# Reading a Minibinder Against a YlxR Family Protein, One Substitution at a Time

Our target is a bacterial YlxR family protein, possibly a single domain of it. The binder is a 68-residue minibinder. Here are the two chains we start from.

Target: MKTGRKKPGHIPERTCIGCNGKFAKSTLVRFVLTKDENLLADPLQSKPGRGVYLCKKMSCTEQAVKRKRLNRAFRRNLRDEVYNELMKAVKSYE

Starting design: QDLYNMSIYYRDKNGKYKRAISQKSKITKKQIEKYVKEFIKKNPDAKDIYVDAEDVYGGGYYEEYYDQ

Backbone model:
Amino acid sequence: MKTGRKKPGHIPERTCIGCNGKFAKSTLVRFVLTKDENLLADPLQSKPGRGVYLCKKMSCTEQAVKRKRLNRAFRRNLRDEVYNELMKAVKSYE
Amino acid sequence: QDLYNMSIYYRDKNGKYKRAISQKSKITKKQIEKYVKEFIKKNPDAKDIYVDAEDVYGGGYYEEYYDQ
Repeated sequence: MKTGRKKPGHIPERTCIGCNGKFAKSTLVRFVLTKDENLLADPLQSKPGRGVYLCKKMSCTEQAVKRKRLNRAFRRNLRDEVYNELMKAVKSYE
Repeated sequence: QDLYNMSIYYRDKNGKYKRAISQKSKITKKQIEKYVKEFIKKNPDAKDIYVDAEDVYGGGYYEEYYDQ
């Protein structure tokens, strides 16, 4: 199915909040936070606003959970349920 | 205050995907909105406008889309 959008001539890089490595954003998964502070996966990377990026492997998500990296990226103390949802969402990409 | 490094991407009147020549470093979200408004005013034929802003300090990314 065509999305109706064309990508830039080169792919921007993003920093994985788990390992801090820089990778093409097409190789990463994106998440955004709702107004109610619930986590939302953005598999098409099309949702506006502030988001974070992670490698598709669980070790990066585990590091981000251990170090509370969403708190830093979203500038707030997020509930443990948010981190549990992150773990569930990334596992579904395996 | 949160600071960002911003790039703007768009399609010109011929449908070619382009990156705006001027990029802005270490600017606030309010300044992003100002520069995007200025870009739209100067480029009325620009389509599929995409704003890509990396948070300088926090590992997050602000992304926004505009139609005209």

Every structure here is a computed model, and whether a change helps, hurts or makes no difference to binding is also a computed judgement, not a laboratory one.

The target's surface is strongly basic, crowded with arginines and lysines, and the starting design meets it with acids and tyrosines. Its fourth strand runs along the target's edge, where Tyr61 and Glu63 pair backbone to backbone with the target's Gly51 and Gly49. Glu63 also forms salt bridges with target residues Arg14, Lys25 and Arg30. On the third strand, Asp52 bridges to the target's Arg14, and Asp55 to its Arg50 and Arg75. Near the front of the binder, Asp2 reaches those same two arginines, while Tyr9 and Tyr17 lie against the target's Pro8.

Each mutant is compared with the template, meaning the best design so far. When a substitution is introduced, pause and guess its fate.

## G59D

Gly59 sits in the loop just before the binder's fourth strand. With no side chain, it only grazes the target's Ile17, Val52 and Ala73. The substitution puts an aspartate there.

This mutant is predicted to boost binding, and it becomes the template. Asp59 now forms salt bridges with the target's Arg50, Arg72 and Arg75 and rests against Ala73. Elsewhere, Glu64 settles against the target's Pro48, while Tyr65 gives up a hydrogen bond to the backbone of Gln45. The likely reason is charge: a negative side chain arrives among three positive ones.

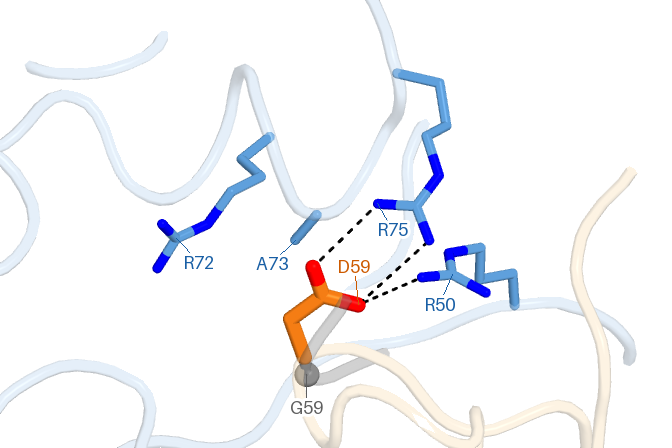
Close-up of G59D with target residues Arg50, Arg72, Ala73 and Arg75; the old side chain is gray, the new one orange and the target's residues blue. Each close-up shows one of several predicted models, with close polar atoms joined by dashes; the text follows the consensus of the predictions, so the two can differ.

## D2E, D48Y, D52F and D67S

The next mutant carries four substitutions. Asp2, in the front loop, bridges to the target's Arg50 and Arg75, and Asp52, on the third strand, bridges to Arg14. Asp48 and Asp67 are loop residues with no steady contact. They become glutamate, phenylalanine, tyrosine and serine respectively.

The combination is expected to be a much weaker binder, so the template stays. The model no longer places the binder with any confidence, which leaves no new contacts to read. Four changes arrive together and none can be singled out, though losing the negative charge beside Arg14 may well contribute.

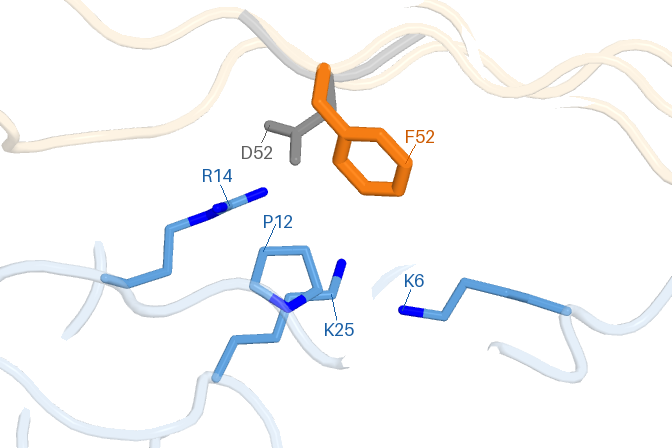
Close-up of D52F, with the variant laid onto the earlier design's pose, and target residues Lys6, Pro12, Arg14 and Lys25.

## D2L

Here Asp2 changes alone. It still bridges to the target's Arg50 and Arg75, and the substitution trades that charge for leucine's greasy side chain.

The mutant is predicted to be advantageous, and D2L joins the template. Leu2 lies against the same two arginines, now without a salt bridge. Arginine's long side chain has a carbon-rich stretch that a hydrophobic residue can cover, and Asp55 and Asp59 still supply negative charge nearby. That is an inference, but it would explain why this acid can be spared.

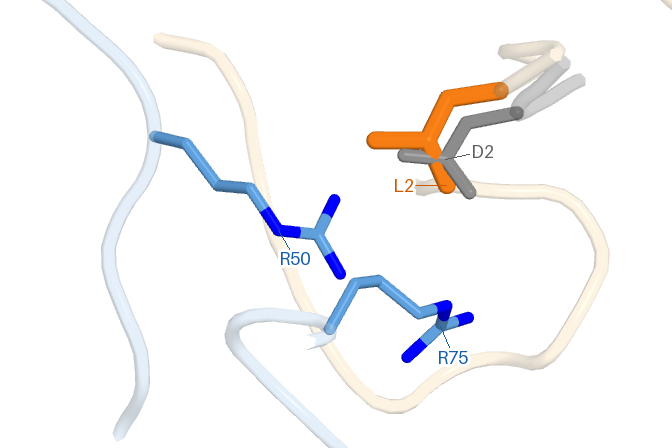
Close-up of D2L with target residues Arg50 and Arg75.

## D52N

Back to the third strand. Asp52 rests against the target's Pro12 and forms a salt bridge with Arg14. Asparagine has nearly the same size and shape but carries no charge.

Binding is predicted to diminish sharply, and the template is unchanged. The model finds no reliable placement for this mutant. Since size hardly differs, the missing negative charge beside Arg14 is the natural suspect.

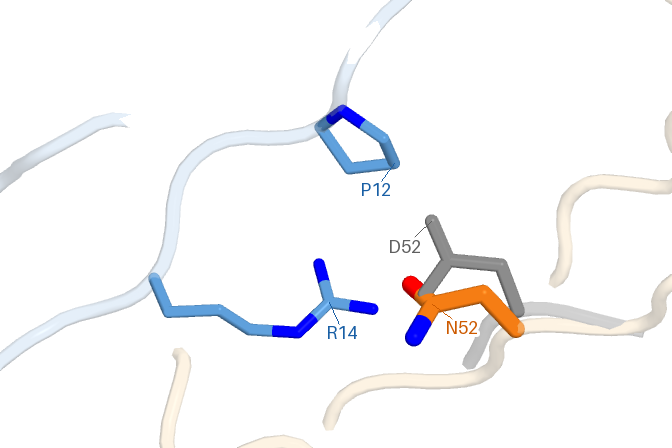
Close-up of D52N, with the variant laid onto the earlier design's pose, and target residues Pro12 and Arg14.

## D59G

This substitution takes position 59 back to glycine, now in a binder that carries Leu2. Asp59 bridges to the target's Arg50, Arg72 and Arg75 and touches Ala73.

The mutant is expected to be a weaker binder, and Asp59 stays in the template. The binder shifts in its predicted placement. Gly59 keeps only a hydrogen bond from its own backbone to Arg50. Tyr4 loses its hydrogen bond to Arg50, and Tyr50 loses those to Arg14 and Lys25. In partial exchange, Tyr50 leans on His10, while Glu54 meets Arg14 and the backbone of Thr15. The result mirrors G59D, and the same inference serves: this arginine cluster favors a negative charge.

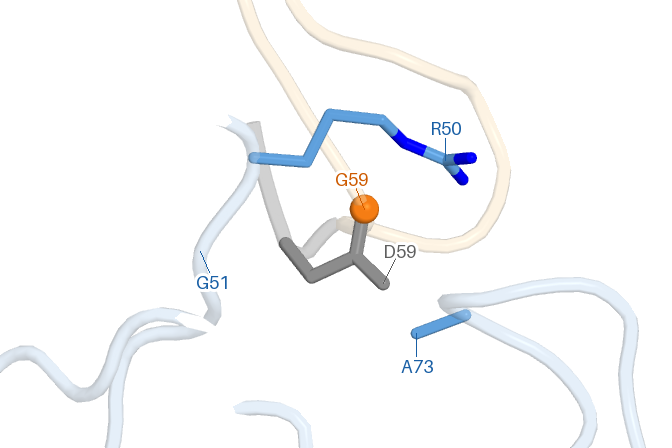
Close-up of D59G, with the old binder laid onto the new pose, and target residues Arg50, Gly51 and Ala73.

## D52F, E54R, D55L and Y65D

Another set of four. On the third strand, Asp52 contacts the target's Pro12 and Arg14, Glu54 bridges to Lys22, and Asp55 bridges to Arg50 and Arg75. On the fourth, Tyr65 lies against Ser46. They become phenylalanine, arginine, leucine and aspartate.

The set is predicted to be severely damaging, and the template holds. No trustworthy placement emerges. The individual shares can't be separated, but together the changes strip three acids from a strand that faces basic residues, and one of them is replaced by a positive charge.

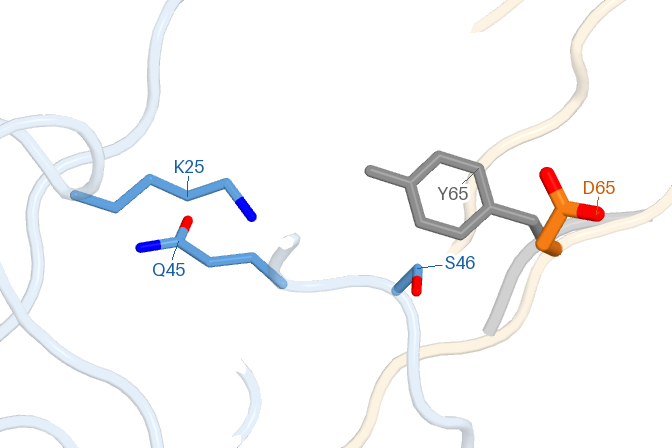
Close-up of Y65D, with the variant laid onto the earlier design's pose, and target residues Lys25, Gln45 and Ser46.

## E63L

Glu63 is a busy residue in the middle of the fourth strand. Its side chain bridges to the target's Arg14, Lys25 and Arg30, and it bonds to and rests against Tyr53. Its backbone pairs with Gly49. Leucine takes its place.

This is expected to be a much weaker binder, and the template does not move. The strand pairing with Gly49 survives, and Leu63 touches Arg30 and Ser46, but its polar contacts are gone. Around it, Tyr50 loses its hydrogen bond to Arg14, Asp59 its bridge to Arg50, and Glu64 its contact with Pro48, though Asp59 now touches Arg72. Leucine can neither hydrogen-bond nor carry charge through its side chain, which probably makes it a poor match for such polar surroundings.

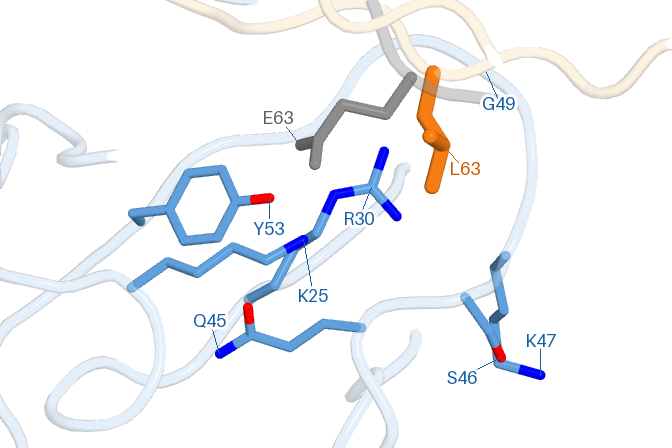
Close-up of E63L with target residues Lys25, Arg30, Gln45, Ser46, Lys47, Gly49 and Tyr53.

## D52Q

Asp52 returns, still against the target's Pro12 and bridged to Arg14. Glutamine is longer than aspartate, polar and uncharged.

A large loss of binding is predicted, and the template keeps its aspartate. Again the model cannot place the binder dependably. Like asparagine, glutamine offers polarity without charge, so the inference from D52N carries over.

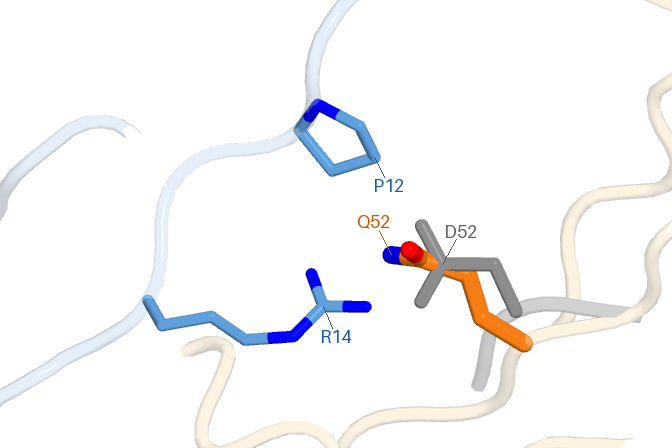
Close-up of D52Q, with the variant laid onto the earlier design's pose, and target residues Pro12 and Arg14.

## Y61H

Tyr61, on the fourth strand, rests against the target's Arg14 and Tyr53. Its side chain hydrogen-bonds to the backbone of Thr15, while its own backbone pairs with Gly51. The substitution is histidine, a smaller aromatic ring.

The mutant is predicted to be strongly damaging, and the template is kept. There is no dependable placement, so no new contacts can be described. One plausible reason is that histidine lacks tyrosine's reach and its hydroxyl group.

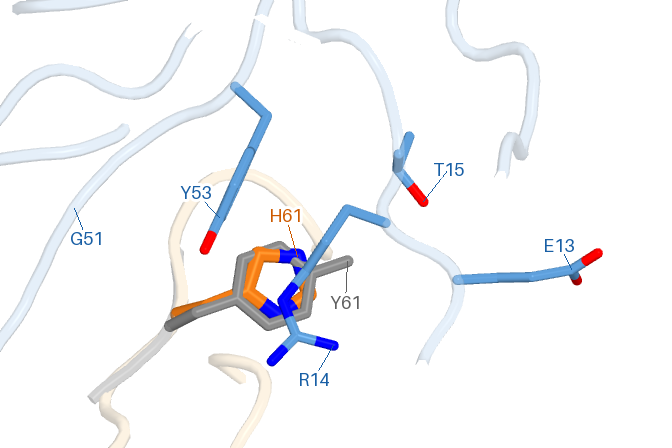
Close-up of Y61H with target residues Glu13, Arg14, Thr15, Gly51 and Tyr53.

## L2E, Y17F, Y61P and Y62D

Four positions change at once. Leu2 covers the target's Arg50 and Arg75. Tyr17, on the second strand, touches His10. Tyr61 makes the contacts just described, and its neighbor Tyr62 lies against Gly49. The replacements are glutamate, phenylalanine, proline and aspartate.

Together they are expected to make a far weaker binder, and none is carried forward. The predicted placement falls apart. No single change can be blamed, but proline is generally a poor guest in a strand that pairs through its backbone, as this one does at position 61.

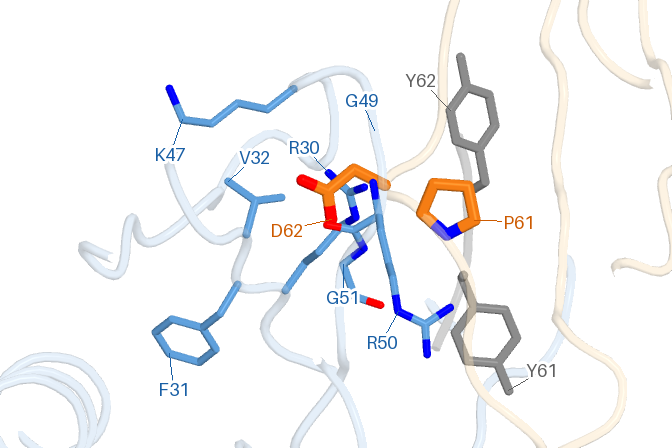
Close-up of Y61P and Y62D, with the variant laid onto the earlier design's pose, and target residues Arg30, Phe31, Val32, Lys47, Gly49, Arg50 and Gly51.

## L2F, Y9H, Y17R and Y61A

This mutant also touches Leu2, Tyr17 and Tyr61, and adds Tyr9, a first-strand residue that rests, like Tyr17, against the target's His10. They become phenylalanine, arginine, alanine and histidine respectively.

The combination is predicted to diminish binding, and the template stands. The binder shifts. Phe2 covers Arg50 and Arg75 and reaches Phe74 as well, and His9 still meets His10. Arg17 merely brushes Pro8, Gly9 and His10. Ala61 keeps its touch on Arg14 and its pairing with Gly51, but not the hydrogen bond to Thr15. Tyr50 loses its bonds to Arg14 and Lys25, and Asp55 its bridge to Arg75. New hydrogen bonds run from Gln1's backbone to Arg75 and from Glu54 to Thr15. Alanine's small size at position 61 may matter, but the set doesn't isolate it.

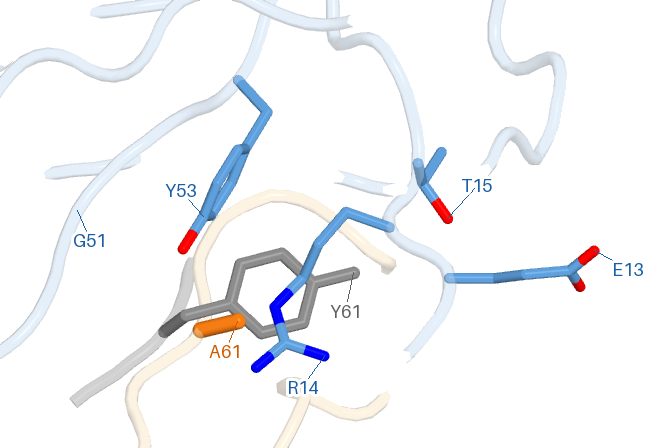
Close-up of Y61A with target residues Glu13, Arg14, Thr15, Gly51 and Tyr53.

## R11A

Arg11, on the first strand, only skims the target's Lys6, a residue of like charge. Alanine removes both the charge and most of the side chain.

The mutant is expected to be a weaker binder, and Arg11 stays. Ala11 has no steady contact with the target. The contacts don't explain this result; removing a positive charge near a lysine might even have been expected to help.

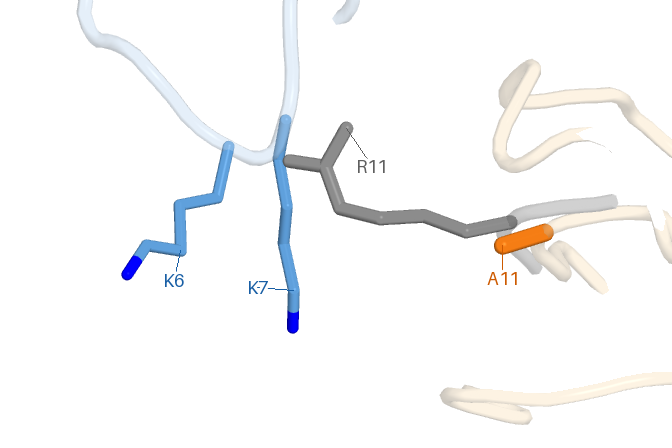
Close-up of R11A with target residues Lys6 and Lys7.

## L2F, S25K, Q31E and E63Q

Two of these four positions face the target: Leu2, over Arg50 and Arg75, and Glu63, with its bridges to Arg14, Lys25 and Arg30 and its contacts with Tyr53. Ser25, in a loop, and Gln31, on the helix, have no steady contact. They become phenylalanine, glutamine, lysine and glutamate respectively.

The set is predicted to be advantageous, and all four substitutions enter the template. Phe2 lies across Arg50, Phe74 and Arg75. Gln63 rests against Arg30, its side chain hydrogen-bonds to the backbone of Gln45 and Lys47, and its strand pairing with Gly49 persists. Tyr61 gains a bond to Thr15's side chain and Tyr65 one to Gln45's backbone, while Asp59 loses its bridge to Arg75. Lys25 and Glu31 still touch nothing steadily. The credit belongs to the group, though glutamine's polarity plausibly lets position 63 do without its charge.

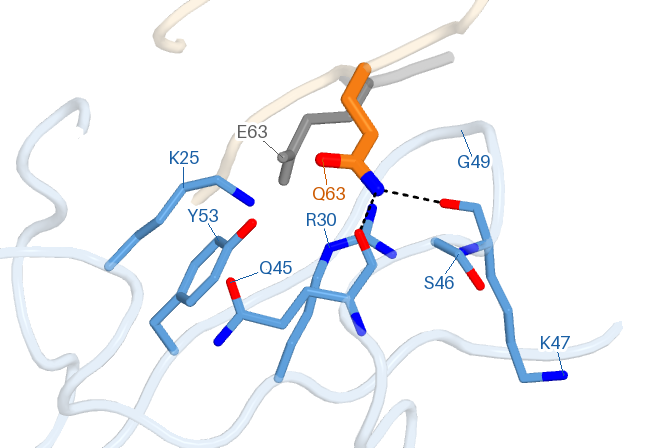
Close-up of E63Q with target residues Lys25, Arg30, Gln45, Ser46, Lys47, Gly49 and Tyr53.

## Y61H, on the new template

The same substitution now meets a binder with Gln63 beside it. Tyr61 touches the target's Arg14 and Tyr53, bonds to both the backbone and side chain of Thr15, and pairs with Gly51.

Binding is predicted to diminish, and tyrosine remains. This time the placement holds. His61 keeps Arg14, Tyr53 and the pairing with Gly51, but both hydrogen bonds to Thr15 disappear. Losing the hydroxyl group is the simplest explanation.

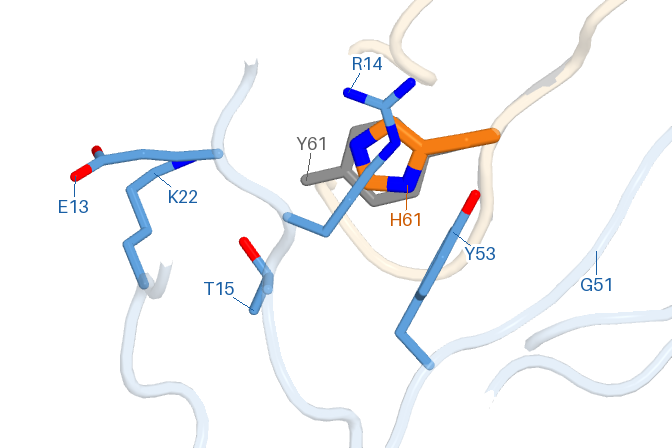
Close-up of Y61H with target residues Glu13, Arg14, Thr15, Lys22, Gly51 and Tyr53.

## Y50W

Tyr50 begins the third strand's contacts with a hydrogen bond to the target's Arg14. Tryptophan is also aromatic, but bulkier.

The mutant is expected to be a much weaker binder, and the template keeps Tyr50. The model offers no reliable placement. Tryptophan's extra bulk and missing hydroxyl are both reasonable suspects.

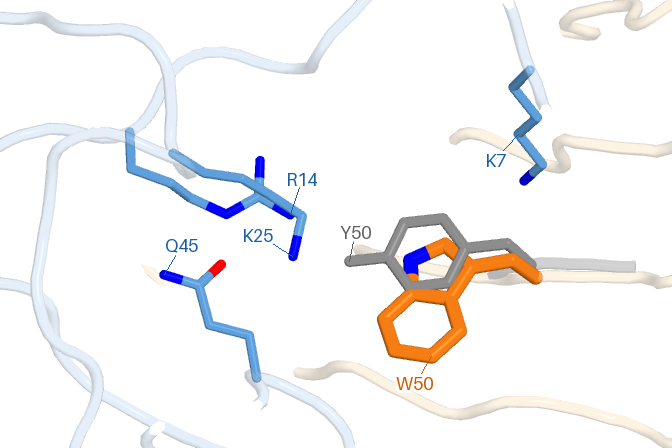
Close-up of Y50W, with the variant laid onto the earlier design's pose, and target residues Lys7, Arg14, Lys25 and Gln45.

## Y17I

Tyr17 now lies against the target's Lys7. Isoleucine replaces its polar-tipped ring with a compact, greasy side chain.

A steep drop in binding is predicted, and the template is unchanged. Ile17 moves onto Pro8 and Gly9. Tyr50 loses its bond to Arg14, and Tyr65 trades its contacts with Gln45 and Ser46 for one with Arg5, which Asp67 also bridges. An aromatic ring probably suits the lysine better than isoleucine does, though that alone hardly accounts for so large an effect.

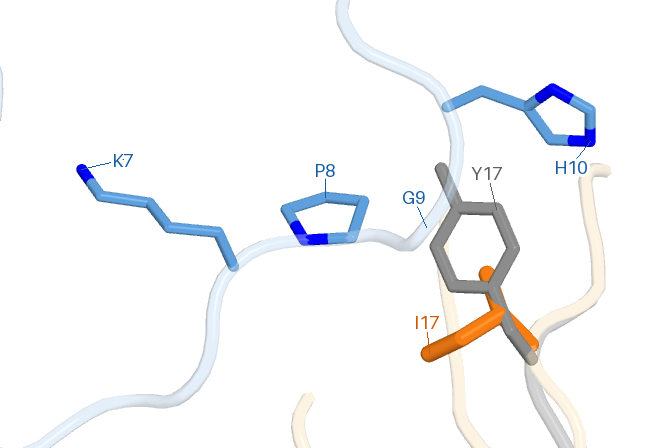
Close-up of Y17I with target residues Lys7, Pro8, Gly9 and His10.

## Q63Y

Gln63 touches the target's Arg30, bonds to the backbone of Gln45 and Lys47, and pairs with Gly49. Tyrosine can still hydrogen-bond, but it is much larger.

The substitution is predicted to be highly damaging, so glutamine stays. No believable placement results. Since tyrosine is polar too, its size is the likelier problem.

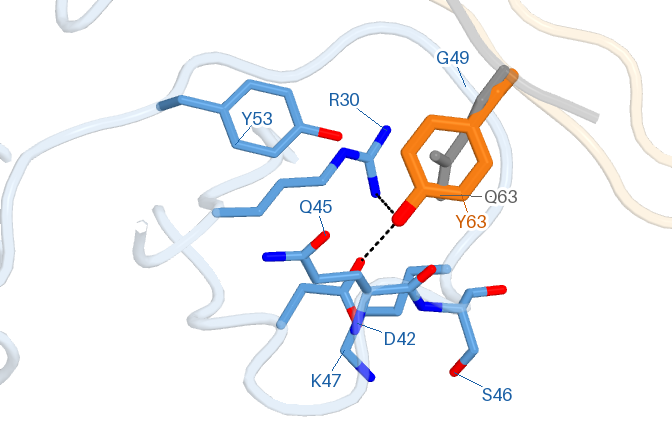
Close-up of Q63Y with target residues Arg30, Asp42, Gln45, Ser46, Lys47, Gly49 and Tyr53.

## Q1L, Y4R, R11L and D52E

One more set of four. Gln1 hydrogen-bonds through its backbone to the target's Arg75, Tyr4 bonds to Arg50, Arg11 lies along Lys6, and Asp52 bridges to Arg14. They become leucine, arginine, leucine and glutamate.

The combination is expected to bind far more weakly, and the template survives intact. The placement is lost, and the causes stay tangled. Y4R does set a positive charge near Arg50, an unpromising pairing. D52E keeps the charge but lengthens the side chain, and its own effect remains unknown.

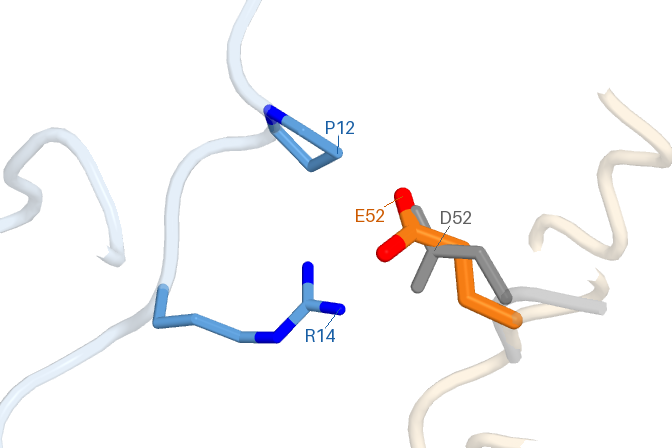
Close-up of D52E, with the variant laid onto the earlier design's pose, and target residues Pro12 and Arg14.

## The design that remains

The best design is therefore the template that came out of the L2F, S25K, Q31E and E63Q set. Relative to the start it carries D2F, S25K, Q31E, G59D and E63Q, and it is predicted to be a much stronger binder, with a confidently modelled interface.

Final design: QFLYNMSIYYRDKNGKYKRAISQKKKITKKEIEKYVKEFIKKNPDAKDIYVDAEDVYGDGYYQEYYDQ

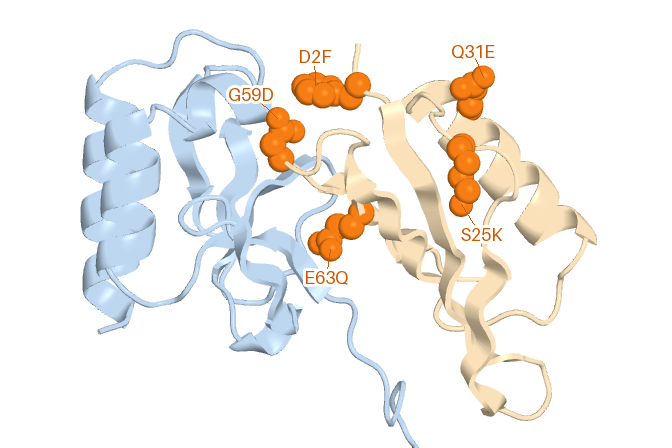
The whole final complex, with the target in pale blue, the binder in pale orange and the side chains that differ from the start as orange spheres.

## What this target wants from a binder

The predictions favor acids placed precisely against the target's basic patches. Position 52 wants aspartate beside Arg14: the neutral amides each fail alone, while phenylalanine and glutamate were seen only in sets. Position 59 also wants aspartate, near Arg50, and glycine is worse in the one direct reversal.

Not every acid is needed, though. At position 2, leucine alone improves on aspartate by covering Arg50 and Arg75. Phenylalanine covers more, but it appears in one favorable set and one unfavorable one, so its advantage over leucine is unproven.

On the fourth strand, position 61 favors tyrosine, which combines contact with Arg14 and Tyr53 with hydrogen bonding to Thr15. Position 63 favors a polar side chain of moderate size. Glutamate serves, glutamine arrives in a favorable set, and leucine and tyrosine are both much worse. Tyrosine is also the better choice at position 50 over tryptophan, and at 17 over isoleucine. Arg11 is worth keeping, even if its contacts don't say why.

What to avoid, then, is neutralizing Asp52, putting a greasy or oversized residue at 63, or trimming the tyrosines that touch the target. Glu54, Asp55, Tyr4, Tyr9, Tyr62 and Tyr65 also make contacts, but they changed only in company, so their individual worth remains an open question.